Researcher: An arginine on a loop of thioredoxin from Myxococcia marks the site for this 69-residue minibinder.

The target sequence is: MGSIAECTEASFEQDVLQSQQVVLLDFWGPTCGPCKALEPVLEQVAAAHPERLKVRKVNVSEQTNLAVRFAVRSLPTLLFLKGGKVVEQMVGRASLAAIEKTLARLL

The starting binder is: QFFVFPNSPDTAIVYPKRRVRDFVRRRGGRVSRRVMEDFVRENRAELEEHPGFDAERTVRGLLRAARAQ

Backbone model:
Amino acid sequence: MGSIAECTEASFEQDVLQSQQVVLLDFWGPTCGPCKALEPVLEQVAAAHPERLKVRKVNVSEQTNLAVRFAVRSLPTLLFLKGGKVVEQMVGRASLAAIEKTLARLL
Amino acid sequence: QFFVFPNSPDTAIVYPKRRVRDFVRRRGGRVSRRVMEDFVRENRAELEEHPGFDAERTVRGLLRAARAQ
Repeated sequence: MGSIAECTEASFEQDVLQSQQVVLLDFWGPTCGPCKALEPVLEQVAAAHPERLKVRKVNVSEQTNLAVRFAVRSLPTLLFLKGGKVVEQMVGRASLAAIEKTLARLL
Repeated sequence: QFFVFPNSPDTAIVYPKRRVRDFVRRRGGRVSRRVMEDFVRENRAELEEHPGFDAERTVRGLLRAARAQ
């Protein structure tokens, strides 16, 4: 039960490609323990940057085409996008400190 | 369509269901721990490329995922 909105193939254009904010995409799956552990960290990140950052999650079991599009082969994978282009990637369970350090460079 | 299964405490692998299903079919169609051990052994070079790969976790994850059908 997270507060992070899902990004789907149907919403991708609006959520990501047309976004004026930096977008943080969290690729996750239902059986991925480290993905679940990352969710409260991302909720904290989203709350800290309510106007400059859009945080969305992508369920790879349901959004196969998005996982293929971004060549996601391991979970969790965090993609940071500006203007629809990936500008940074983190693979595996990331710490709050690592995410915020990356965001300080991008926001 | 992907299976998602753990390969370390901090990561999971996203893997095509079709490749696992085809392997199981070639081995008589029964999902078992031995068949998944064989799968992991025969695909080890590819699987080891994932950060933190652990063979035992991968076998258990695949077995659980394949049996959930």

How do the two meet?

Modeller: Every structure and binding outcome here comes from computation, not measurement. The binder's second strand pairs with that loop through backbone hydrogen bonds, A12 to target L75 and V14 to target R73, which binder H50 also contacts. On the first strand, F2 rests on target T64 and V4 on target L75, while binder D10 forms a salt bridge with target R93.

Researcher: Could D10G+A12R+I13E boost the binder's affinity?

Modeller: No, it is predicted to reduce binding. The mutations remove the acid paired with target R93 and put a long, charged side chain where A12 meets target C32. No reliable complex emerges, so the cause is unresolved.

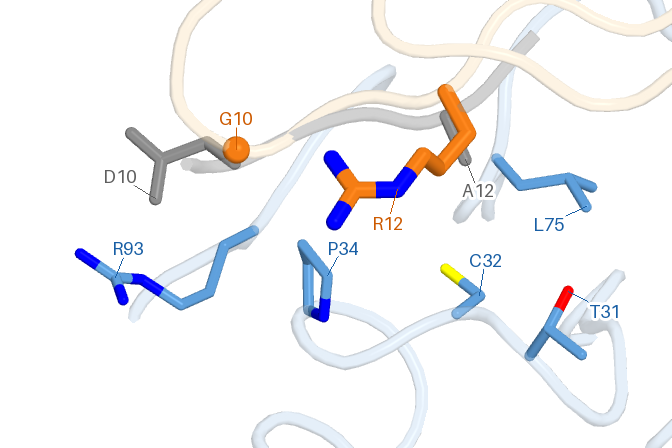
Binder A12R and D10G near target C32, L75 and R93, with old side chains gray, new ones orange and target residues blue. These views use one predicted model apiece and draw its polar contacts as dashes; the text follows the consensus of the predictions, so the two can differ.

Researcher: Is binding lost with D10Q?

Modeller: No, predicted binding is preserved. Glutamine gives up the salt bridge and packing with target R93 but keeps the backbone hydrogen bond, suggesting that the charge is dispensable. The starting design remains the current lead.

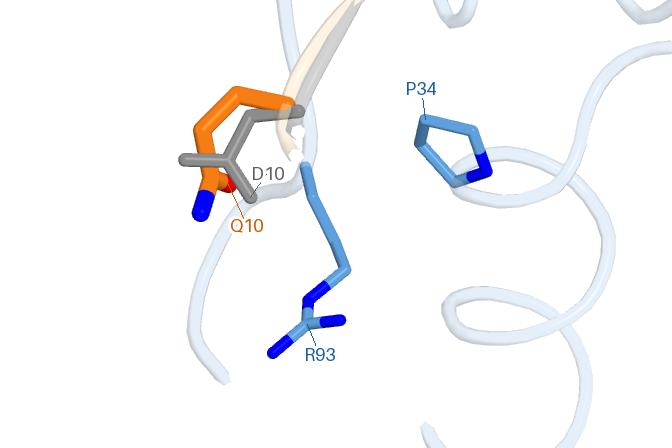
Binder D10Q beside target P34 and R93.

Researcher: Is A12P+I13T predicted to strengthen or weaken binding?

Modeller: To weaken it greatly, with no dependable binding arrangement. Proline lacks an amide hydrogen and fits strands poorly, so it plausibly disrupts the pairing of position 12 with target L75. Binder I13 only grazes target R73, though its mutation may contribute.

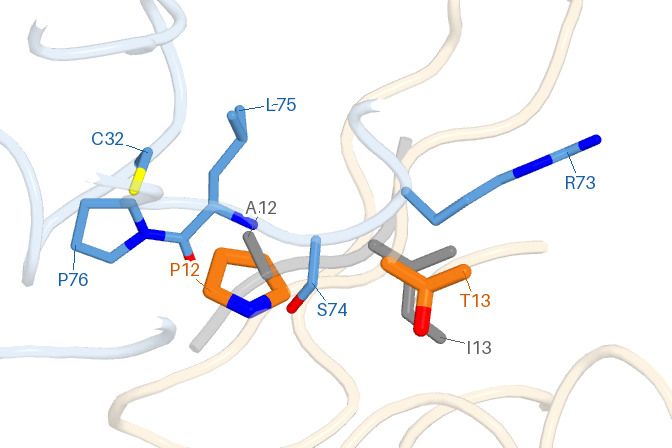
Binder A12P and I13T near target C32, R73 and L75.

Researcher: Could V4T+T11N+I13D improve binding?

Modeller: No, predicted binding falls sharply, and the binder's placement is uncertain. V4 originally lies against target L75, while T11 and I13 merely brush the target. Making all three more polar may cost hydrophobic contact and destabilize the strands.

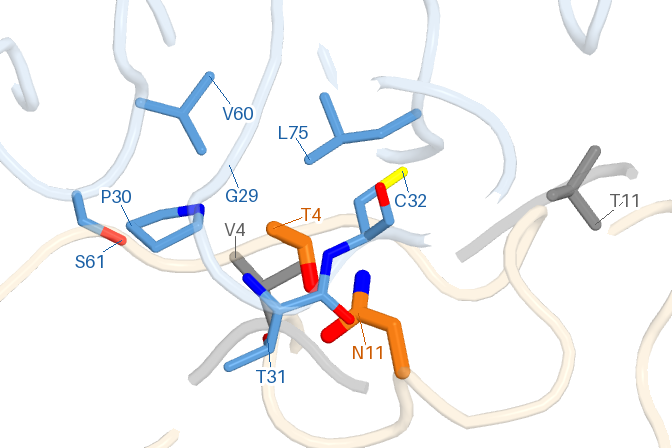
Binder V4T and T11N, laid onto the earlier design's pose, near target T31, V60 and L75.

Researcher: Does D10E+I13F+V14I cost any binding?

Modeller: Yes, predicted binding declines. V14 sits against target R73 and L75, and enlarging both it and its neighbour might crowd the strand pairing. Without a trustworthy structure, that is conjecture, and D10E cannot be excluded.

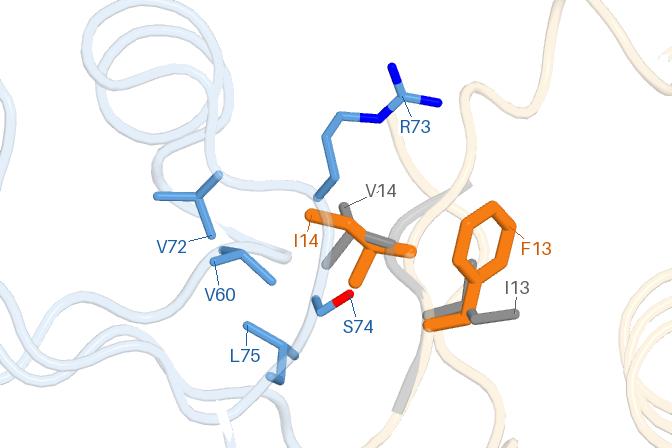
Binder V14I and I13F alongside target V72, R73 and L75.

Researcher: Should P9A+P51K strengthen or weaken binding?

Modeller: Neither; predicted binding stays about the same. Binder position 9 still skims target P34, and the light contact at position 51 shifts from target S74 to V91. Binder V14 adds packing on target S74, but the current lead stands.

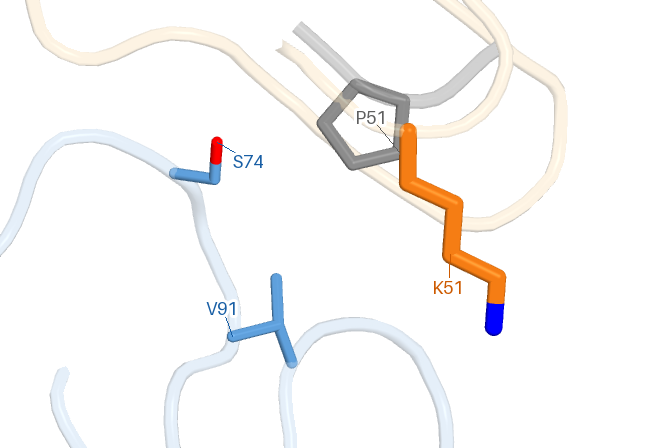
Binder P51K near target S74 and V91.

Researcher: Could Q1F+F2K+V14P raise affinity?

Modeller: No, a large drop is predicted, with no credible complex. Lysine replaces the ring resting on target T64, and proline probably disturbs the backbone pairing with target R73. Binder Q1 has little contact to lose, but the three effects are not separated.

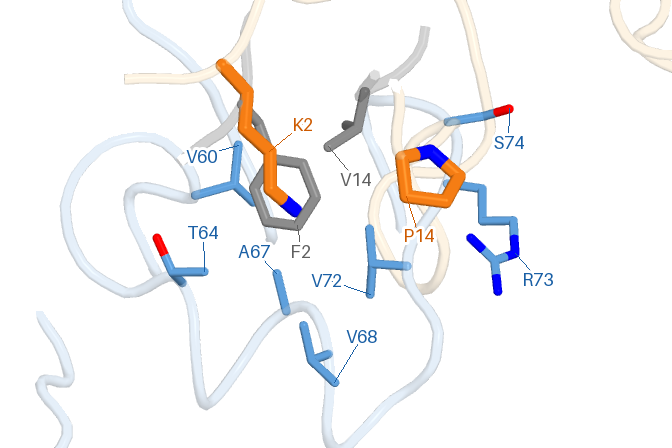
Binder V14P and F2K, laid onto the earlier design's pose, near target T64, V72 and R73.

Researcher: Is binding lost with D10N+M36L?

Modeller: No, it is expected to hold level, so the current lead stays. Asparagine keeps the backbone bond and packing with target R93, again suggesting that the salt bridge is optional. Position 36, in the binder's second helix, has no persistent target contact either way.

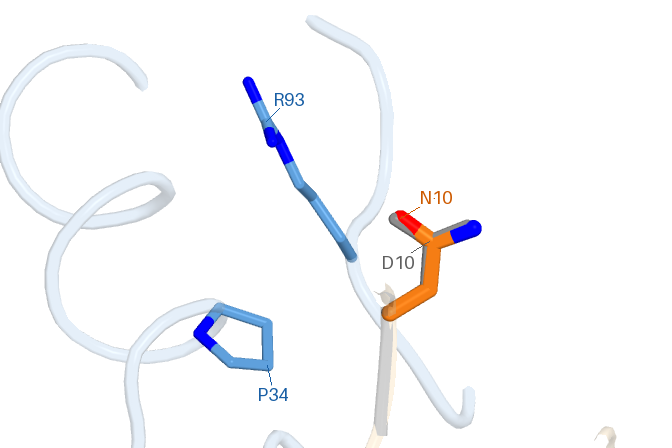
Binder D10N beside target P34 and R93.

Researcher: Is the F2L+V4I+F23Y candidate predicted to bind more strongly or more weakly?

Modeller: Neither; predicted binding is similar, and it is not adopted. I4 keeps its contacts with target T31 and L75 and adds G29 and V60, while L2 loosens against target T64. Those changes may offset each other. Binder position 23 stays off the interface.

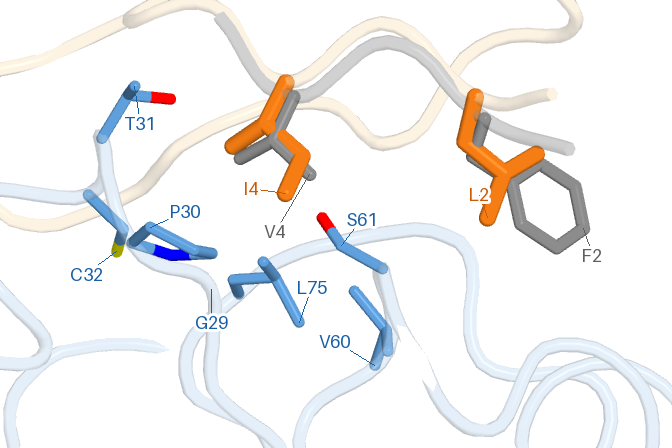
Binder V4I and F2L with target G29, T31, V60 and L75.

Researcher: Could A12W boost affinity?

Modeller: Yes, predicted binding rises greatly, and this becomes the current lead. Alanine packs only against target C32, whereas tryptophan covers T31, C32 and P34 and keeps the backbone bond to L75. Its broad ring probably buries surface that a methyl group cannot reach. Elsewhere, binder F2 gains target A67 and V14 gains target S74, while V4 lets go of target T31 and L75.

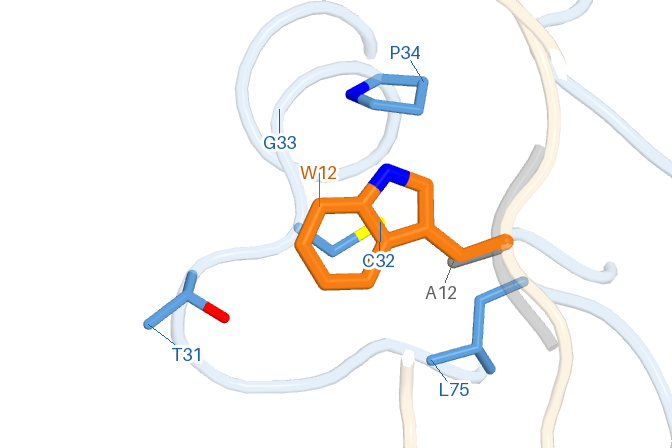
Binder A12W with target T31, C32, P34 and L75.

Researcher: Is binding lost when V14M+E46H is added?

Modeller: Yes, modelled binding declines. Methionine keeps the backbone bond to target R73 and trades target S74 for V60 and V72. H46 gains a backbone hydrogen bond with target R73, and binder P51 settles on target V91. These contacts do not explain the decline.

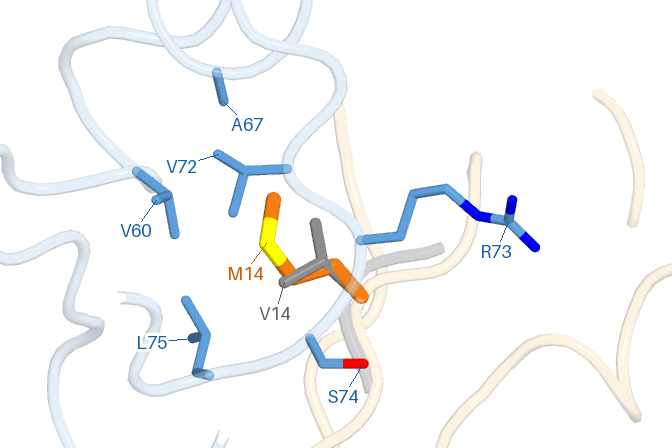
Binder V14M among target V60, V72, R73 and L75.

Researcher: Would F2A+V14E+E46K strengthen or weaken binding?

Modeller: It is predicted to weaken it severely, leaving no convincing complex. Alanine removes the ring lying on target T64, A67 and V68, glutamate brings charge toward hydrophobic target L75, and lysine may repel target R73. Any of these could contribute.

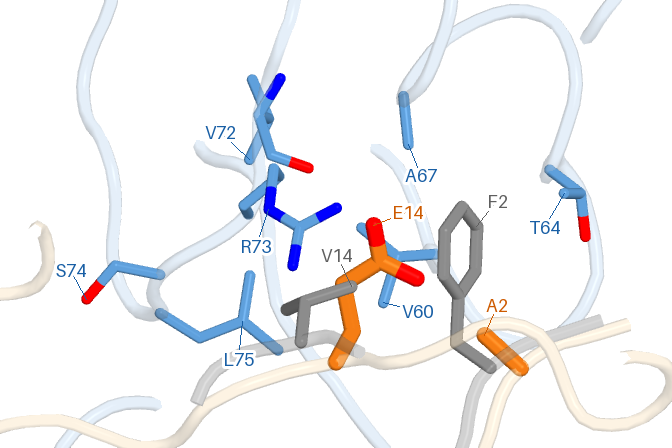
Binder V14E and F2A near target T64, A67, R73 and L75.

Researcher: Could R18E+F39L+D54S improve binding?

Modeller: Yes, predicted binding improves, and all three join the current lead. None of these binder positions contacts the target consistently, before or after. An effect on the fold or overall charge is possible, but the contacts offer no explanation.

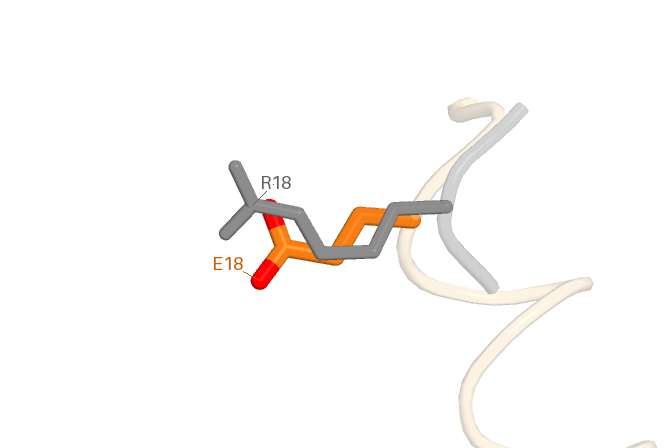
Binder R18E, with no target residue close enough to be drawn.

Researcher: Does T11Y+I13T+E49R cost any binding?

Modeller: No, predicted binding is preserved, and the current lead is unchanged. Y11 leans on target S74, and T13 still only grazes target R73. R49 exchanges a salt bridge with R73 for packing on it and target V91. Binder Q1 and P16 gain contacts, while H50 shifts from target R73 and S74 to V91. Gains and losses seem to balance.

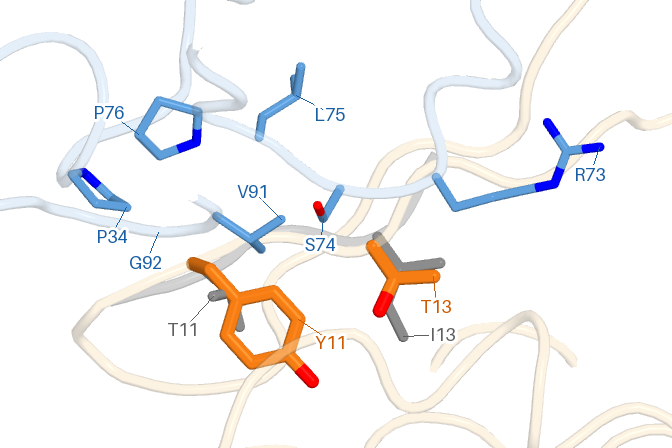
Binder T11Y and I13T near target R73, S74 and V91.

Researcher: Is R21L+H50R predicted to strengthen or weaken binding?

Modeller: To strengthen it, making this the current lead. H50 lies against target R73 and S74 and hydrogen-bonds to S74. R50 keeps the R73 packing and bonds to that residue's backbone instead, which may outweigh bringing two positive charges together. Binder position 21 has no lasting target contact, but neither mutation can be credited alone.

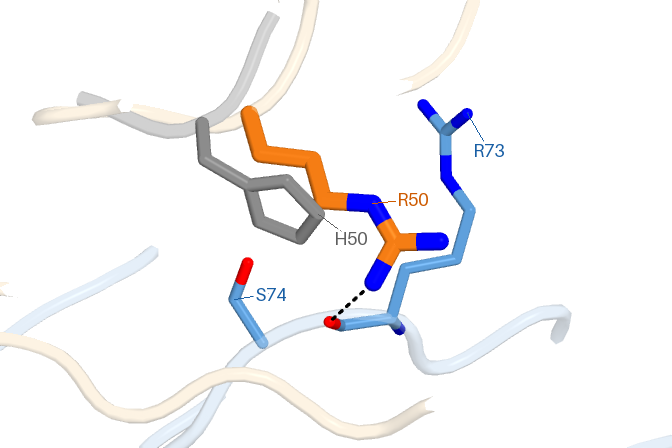
Binder H50R beside target R73 and S74.

Researcher: Could F2Q+E49M raise affinity?

Modeller: No, predicted binding drops steeply. Q2 keeps target T64 but loses A67, and M49 loses the salt bridge to target R73 with nothing in its place. The earlier candidate containing E49R tolerates losing that bridge, so its replacement packing may matter, or the acid may count for more beside binder R50. Losing the F2 ring could also be responsible.

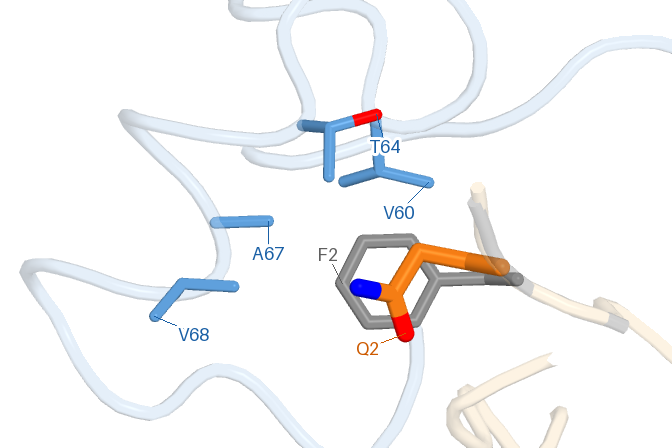
Binder F2Q near target T64, A67 and V68.

Researcher: Is binding lost with F2L+R50I?

Modeller: Yes, a large decline is predicted. L2 keeps target T64 but swaps A67 for V60. I50 rests on target R73 and S74 without the hydrogen bond to the R73 backbone. Binder Y15 and P16 gain packing on R73, but binder E49 loses its salt bridge and binder R19 brings positive charge close. Since an earlier candidate tolerates F2L, I suspect the rearrangement around R73, though the backgrounds differ.

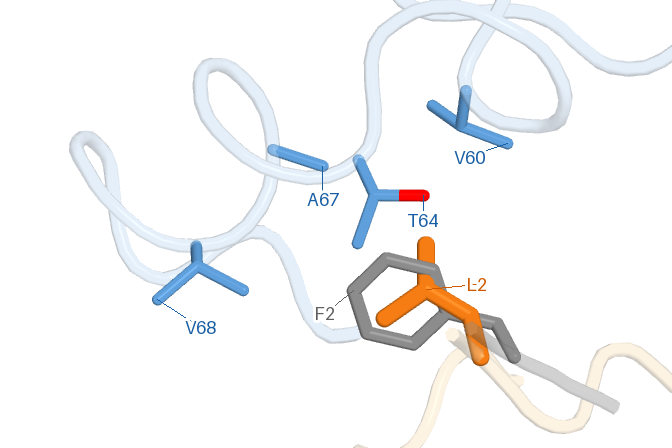
Binder F2L near target V60, T64 and A67.

Researcher: Which design comes out best overall?

Modeller: The one carrying A12W+R18E+R21L+F39L+H50R+D54S. It is predicted to bind far better than the start, with a confidently modelled interface.

Its sequence is: QFFVFPNSPDTWIVYPKERVLDFVRRRGGRVSRRVMEDLVRENRAELEERPGFSAERTVRGLLRAARAQ

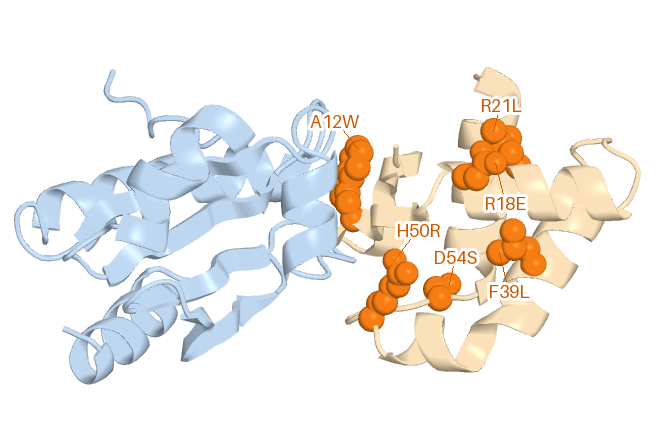
The final complex, with the target pale blue, the binder pale orange and side chains that differ from the start as orange spheres.

Researcher: What does this target want from a binder?

Modeller: The predictions favor a strand that pairs with the backbone of target L75 and R73 through binder positions 12 and 14. Tryptophan at 12, spread over target T31, C32 and P34, gives the only predicted gain traced to a single mutation. Compact valine suits position 14: every candidate replacing it fares worse, though always with other mutations present.

Around target R73, the favored design has binder R50 bonding to the backbone and E46 and E49 supplying salt bridges. Binder F2 offers an aromatic face to target T64 and A67, and P51 rests on target V91. Those preferences are less certain because they come from combined mutations. Binder position 10 accepts neutral amides while keeping its backbone bond to target R93.

The predictions argue against proline in the pairing strand, several polar substitutions across the strands, and small or polar side chains at position 2. They also caution against removing the polar partners of target R73 without compensation, and against assuming that extra contacts always improve predicted binding.